Researcher: What surface does this binder cover? The target is the copper chaperone CopZ from Staphylococcus haemolyticus, and the design is a 94-residue helical minibinder.

Target sequence: MINKVINVEGMSCDHCRNAVESALAKLNGVTSAEVDLDKNQVRVDYDENRVSVEQMKEAIEDQGYDVK

Starting binder: SRMEQPERELERFQEILVDNNERFREFGREKGVEEDPGYLRVDAKFKAAFAMLHELFAKLSKGGDPAFFERQLEILEAMIKETVAAKEAFIAAN

The two are predicted to dock like this:
């Protein structure tokens, strides 16, 4: 299990937070995802053998947000 | 009217945009066309529609004039329809 912080632009409200957290939670291997709207960050705990950082970034971008 | 439930309308628009964006991006990856000018033009339409969607969610949480939201929801709906049509045209051409 790895903990990683991903910087995400464009998250401005609870609906934005819920969309990102839900998209990450659906990925096989993500155990938690917690968005911090004030910091434009999402903290993820994941199994690096089951999901990649690339897959998590793609899931966030599919929701219409820019990953930095 | 959509002004009676503007949050529900924004959620519906979000679902439409996300579903279409996921399909569009998967197509781009599978075909290897993510650098194609046509792909980038459609991608820009998705980005613009998402930007407006996210702005309206933020403004809704702060409250506002119902007539303003009704007008903005109409504009966003038109942007989404145009974006989806552009995606379908690009996929059909490739």
């Amino acid at each position: 299990m790895i903990n990683k912080v991903i910087n995400v632009e464009g998250m401005s409200c609870d609906h934005c937070r819920n969309a990102v957290e839900s998209a990450l939670a659906k990925l096989n291997g993500v155990t938690s995802a917690e968005v911090d709207l004030d910091k434009n960050q999402v903290r993820v705990d994941y199994d690096e053998n089951r999901v990649s950082v690339e897959q998590m970034k793609e899931a966030i971008e599919d929701q219409g947000y820019d990953v930095k | 009217s959509r002004m009676e439930q503007p949050e529900r309308e924004l959620e519906r628009f979000q679902e439409i945009l996300v579903d279409n964006n996921e399909r569009f991006r998967e197509f781009g990856r599978e075909k290897g066309v993510e650098e194609d000018p046509g792909y980038l033009r459609v991608d820009a339409k998705f980005k613009a529609a998402f930007a407006m969607l996210h702005e309206l969610f933020a403004k809704l949480s702060k409250g506002g004039d119902p007539a303003f939201f009704e007008r903005q929801l109409e504009i966003l709906e038109a942007m989404i329809k145009e974006t989806v049509a552009a995606k379908e045209a690009f996929i059909a051409a490739n």

Modeller: It covers the target's S12, C13 and H15, along with an acidic stretch running from E58 to D66. Binder helix 1 meets H15 and the helical residues E58, E61, D62 and Q63, while helix 2 lies over the loops holding S12, C13, G64 and Y65. All structures and binding changes here are computed, not measured in the lab.

Researcher: What does F57→L do, in binder helix 2?

Modeller: It is predicted to be neutral. The phenylalanine rests against the target's C13 and H15, whereas leucine reaches only H15. A smaller hydrophobic group seems adequate here, but it offers no gain, so F57 stays.

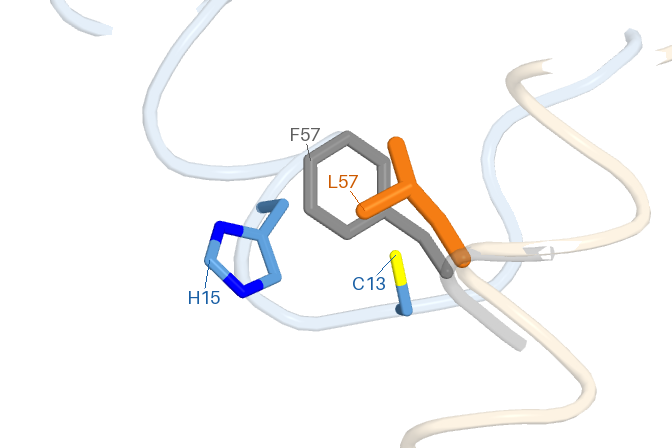
F57→L beside target C13 and H15, with the old side chain gray, the new one orange and target residues blue. Each close-up shows one of several predicted models, with close polar atoms joined by dashes; only those that persist from model to model count as bonds in the text.

Researcher: And F57→L together with N21→L and E30→R in helix 1?

Modeller: That candidate is computed to be unfavorable, and it cannot be placed reliably on CopZ. Binder N21 normally hydrogen-bonds to the backbone of target E61 and D62, which a leucine side chain cannot do. That is a plausible cause, as E30 has no stable contact and F57→L alone is tolerated, but it is not isolated.

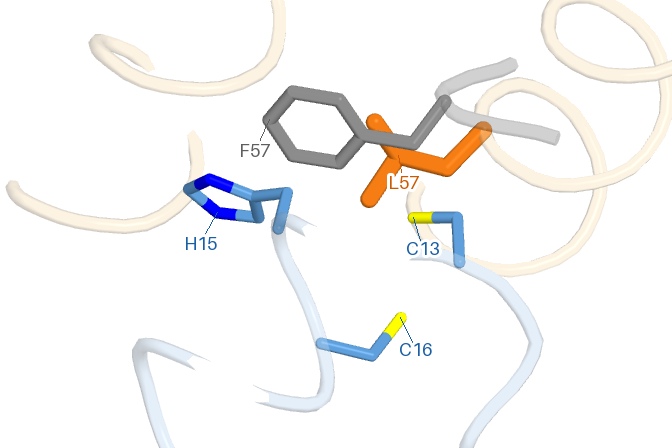
F57→L with target C13, H15 and C16.

Researcher: What about F27→A in helix 1, with A67→D and E74→P in helix 3?

Modeller: Predicted binding is about unchanged. All three sit off the interface. Elsewhere, binder R25 and R29 gain salt bridges to target E58 and D62, while binder H54 loses its G64 contact and its hydrogen bond to Y65. These shifts may cancel.

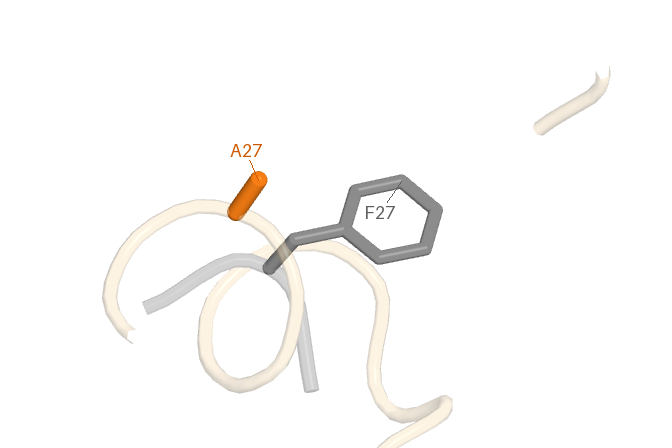
F27→A, with no target residue close enough to draw.

Researcher: Does I91→L in helix 3 matter?

Modeller: It is computed to be neutral. Neither hydrophobic side chain holds a contact with CopZ. Binder R25 picks up target E58, while binder E22 loses its hydrogen bond to Q63 and F57 slips off C13.

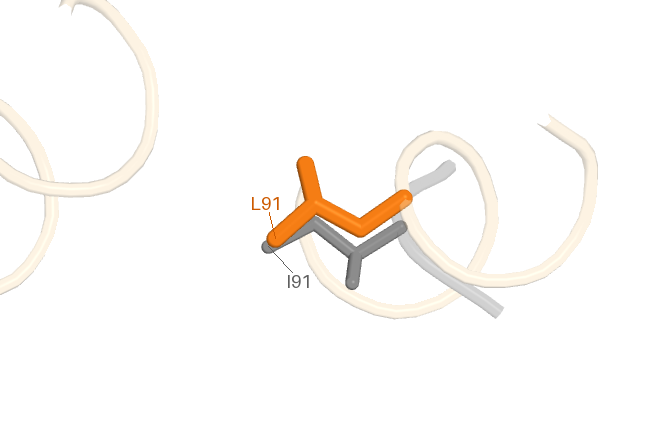
I91→L, with no target residue within drawing range.

Researcher: How does K47→Y in helix 2 fare?

Modeller: It is less likely to bind, by the model. The lysine only grazes target D66, yet with tyrosine no dependable binding arrangement emerges. A flexible positive side chain probably suits this acidic edge better than a bulky neutral ring.

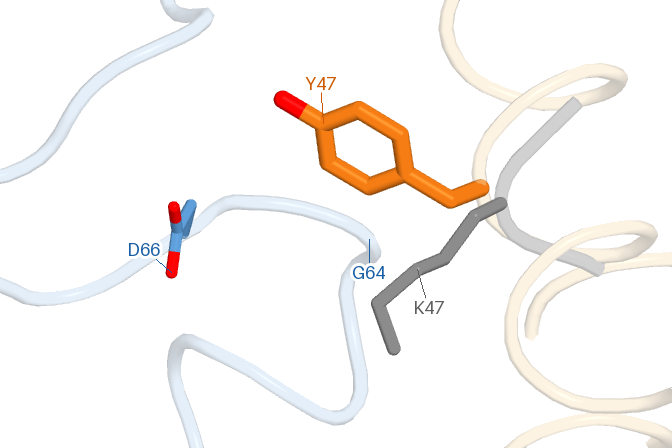
K47→Y near target G64 and D66.

Researcher: And F50→S, a turn along that helix?

Modeller: It is predicted to be deleterious. The ring lies against target Q63 and G64, and with serine the binder's placement becomes uncertain. Glycine leaves its backbone accessible to a flat ring, and a small polar group presumably cannot supply that packing.

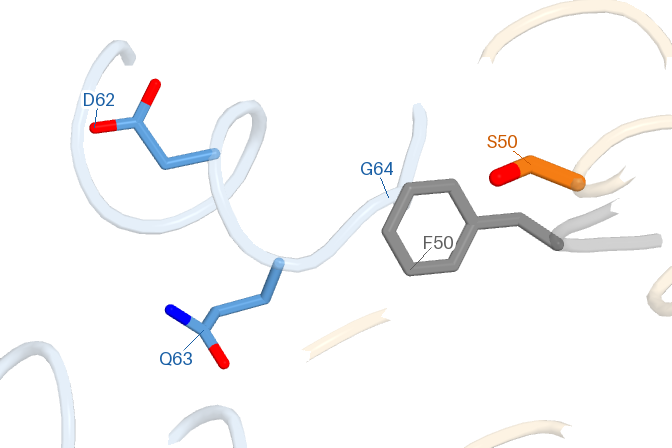
F50→S near target D62, Q63 and G64.

Researcher: What happens with N21→R?

Modeller: The candidate is about as likely to bind, by the model. Arginine keeps the hydrogen bond to the target's E61 backbone but not the one to D62. Binder E22 also loses its bond to Q63, and R25 its packing against D62. Another hydrogen-bond donor appears acceptable here.

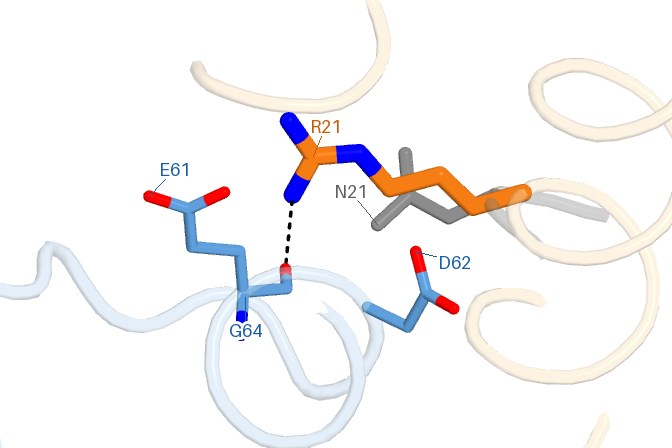
N21→R alongside target E61, D62 and G64.

Researcher: Suppose E26→R, H54→R and T83→I come together, one in each helix.

Modeller: They are predicted to be neutral. Only position 54 touches CopZ. Histidine sits against target G64 and Y65, with a hydrogen bond to Y65 and a backbone one to S12. Arginine instead bonds to the G10 and G64 backbones and leans on C16 and Y65, apparently a workable exchange, although some contacts of binder E22, R25 and F57 lapse.

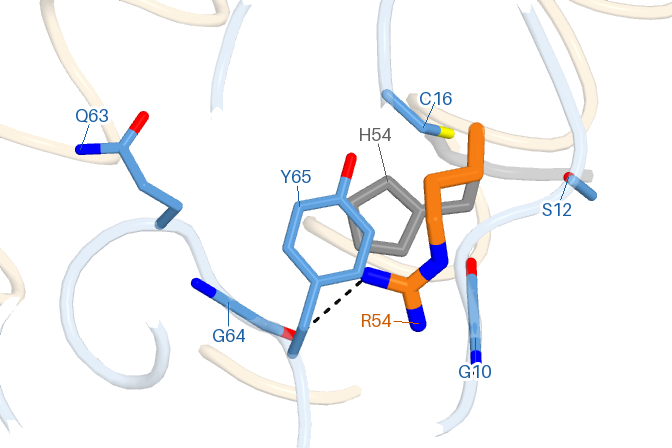
H54→R among target G10, S12, C16, Q63, G64 and Y65.

Researcher: And H54→Q alone?

Modeller: That is predicted to diminish binding, so the starting sequence remains the best design so far. No convincing complex forms. Glutamine can hydrogen-bond too, so polarity alone seems insufficient. The broader flat groups of histidine and arginine may fit against target Y65 better.

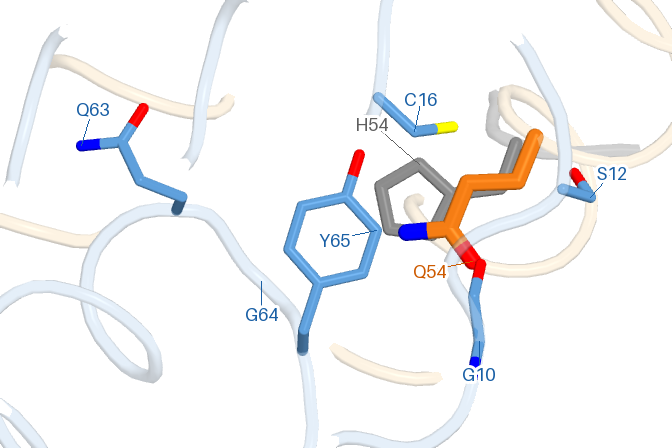
H54→Q among target G10, S12, C16, Q63, G64 and Y65.

Researcher: What does E22→R in helix 1 do?

Modeller: It is predicted to boost binding, and it is carried forward. The glutamate hydrogen-bonds to target Q63 but puts a negative charge beside D62. Arginine gives up that bond and still rests on D62, so relief of repulsion is a reasonable inference. Binder R25 also gains packing against E61, and H54 against C16.

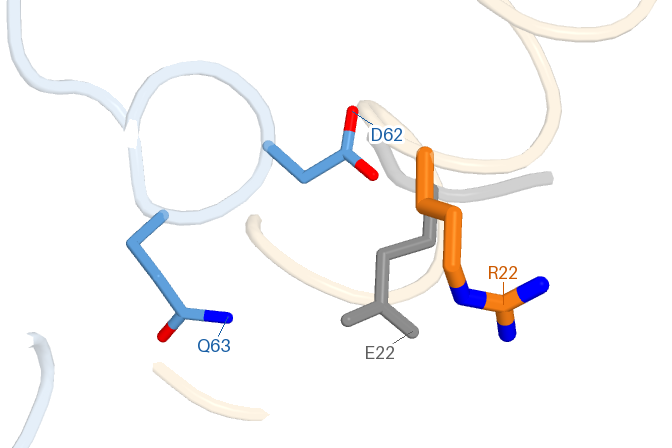
E22→R next to target D62 and Q63.

Researcher: On that background, what about D43→S in helix 2?

Modeller: It is computed to be slightly favorable and joins the best design so far. Neither residue has a lasting target contact, but binder K47 now forms a salt bridge with target D66. Removing a nearby negative charge may free the lysine to reach across.

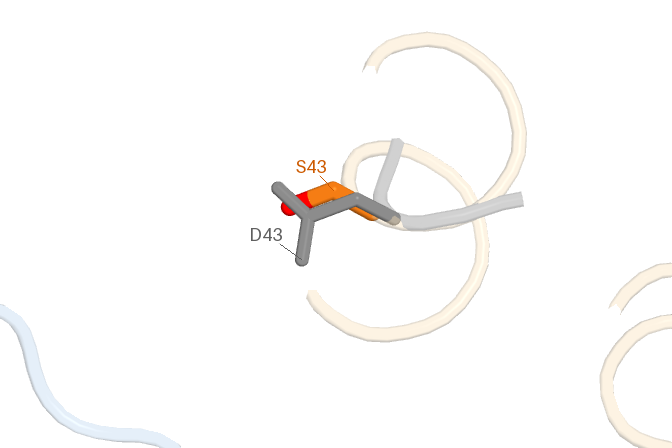
D43→S, with no target residue near enough to show.

Researcher: How about V18→N in helix 1?

Modeller: It is computed to be unfavorable, so V18 stays. Valine sits against target Q63, and asparagine keeps that contact and adds a hydrogen bond. However, the salt bridge from binder R29 to target E58 disappears. The new bond may also fail to repay the cost of taking an amide out of water.

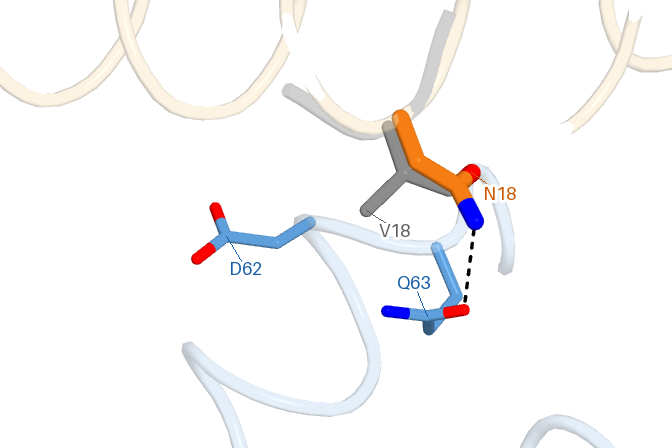
V18→N next to target D62 and Q63.

Researcher: What if P6→V and I91→M accompany the reversal R22→E?

Modeller: The set is predicted to be neutral and is not adopted. Positions 6 and 91 make no stable contact. Binder E22 again crowds the like charge of target D62, and binder E34 nears E58, but binder E7 and E11 gain contacts with H15. Those gains might offset the repulsion, so the predicted advantage of R22 may depend on its context.

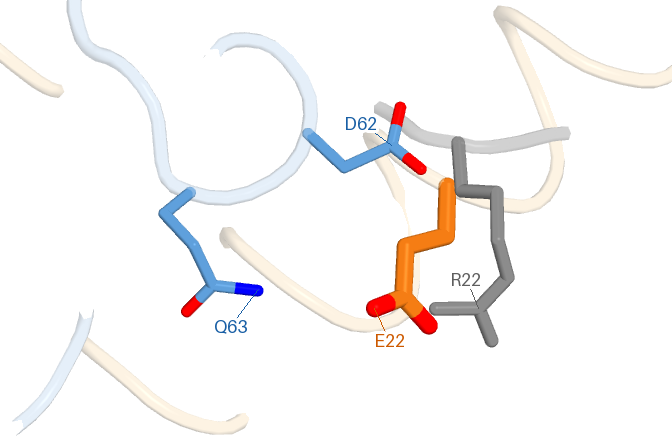
R22→E beside target D62 and Q63.

Researcher: And E26→A with E74→P and I91→M?

Modeller: This candidate is more likely to bind, by the model, and all three substitutions are kept. None engages CopZ directly, and the only new contact is binder E7 settling against target H15, which hardly explains the result. Shedding negative charge may suit an acidic target, but no single substitution can take the credit.

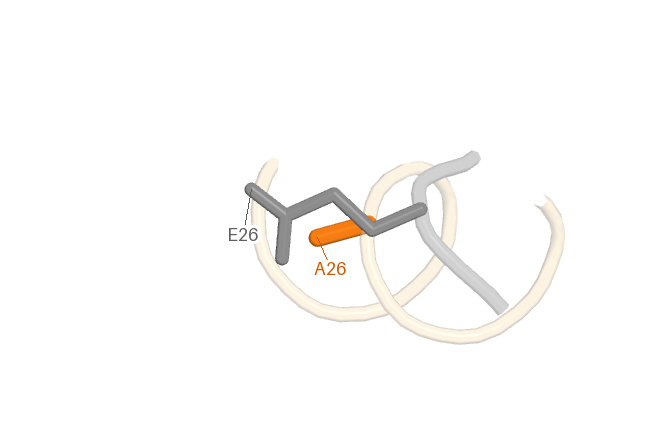
E26→A, with no target residue close enough to appear.

Researcher: What comes of V18→W, H54→S and F57→T?

Modeller: They are predicted to be strongly deleterious and are dropped. The original residues lie against target Q63, Y65, and C13 and H15, respectively, whereas the candidate has no trustworthy placement. Tryptophan may crowd its site while serine and threonine leave gaps, though their effects cannot be separated.

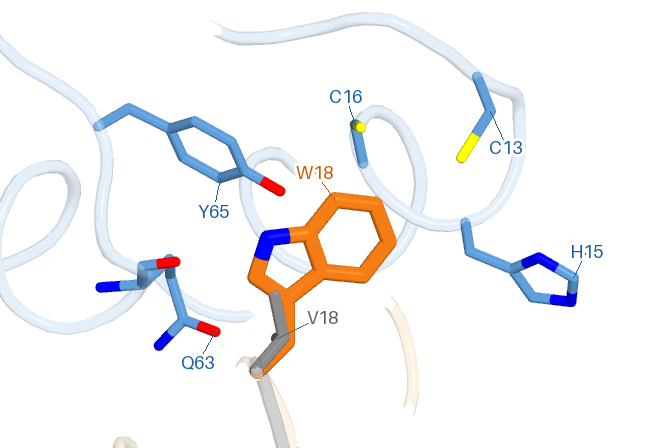
V18→W, with the old binder laid onto the new pose, near target C13, H15, C16, Q63 and Y65.

Researcher: And N21→L, H54→M and F57→L?

Modeller: They are predicted to diminish binding greatly. All three still touch the target: L21 at D62, M54 at Y65, and L57 at C13 and H15. But the hydrogen bonds from positions 21 and 54 are gone, suggesting that hydrophobic contact cannot replace them. Binder E11 also takes over from E7 at H15, and R25 loses its salt bridge to E58.

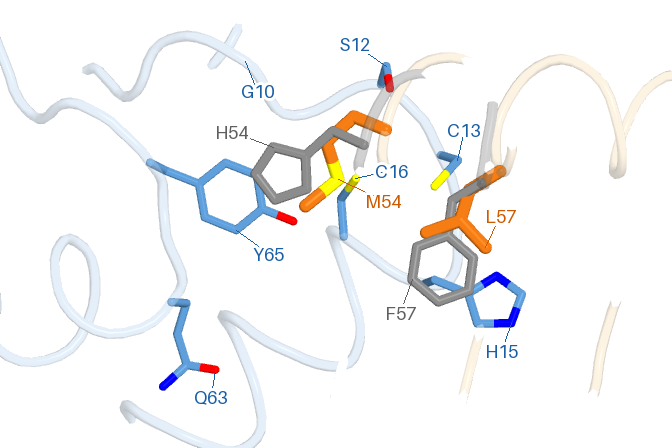
H54→M and F57→L among target G10, S12, C13, H15, C16, Q63 and Y65.

Researcher: Which design is best overall?

Modeller: The one carrying E22→R, E26→A, D43→S, E74→P and I91→M. It is far more likely to bind than the start, by the model, with moderate confidence in its predicted interface.

Its sequence: SRMEQPERELERFQEILVDNNRRFRAFGREKGVEEDPGYLRVSAKFKAAFAMLHELFAKLSKGGDPAFFERQLPILEAMIKETVAAKEAFMAAN

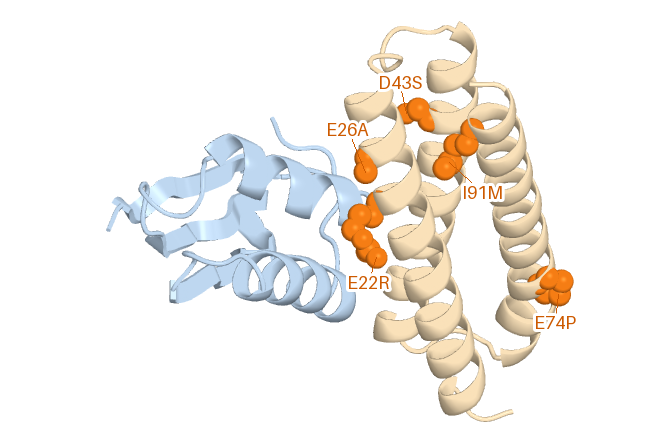
The final complex, with the target pale blue, the binder pale orange and side chains that differ from the start as orange spheres.

Researcher: So what does CopZ want from a binder?

Modeller: The predictions favor positive side chains facing its acidic stretch: binder R22 against D62, R25 bridging to E58, E61 and D62, R29 to E58, and K47 to D66. They favor hydrophobic packing from a compact V18 on Q63 and an aromatic F50 over Q63 and G64. Binder F57 covers C13 and H15, though leucine is tolerated, and E7 hydrogen-bonds to H15.

They also favor a hydrogen-bond donor at binder position 21 for the target backbone, and histidine or arginine at 54, able both to bond and to lie against Y65. They argue against acidic residues near the acidic stretch, tyrosine at 47, asparagine at 18, serine at 50, glutamine at 54 and, judging only from combined substitutions, purely hydrophobic side chains at 21 and 54.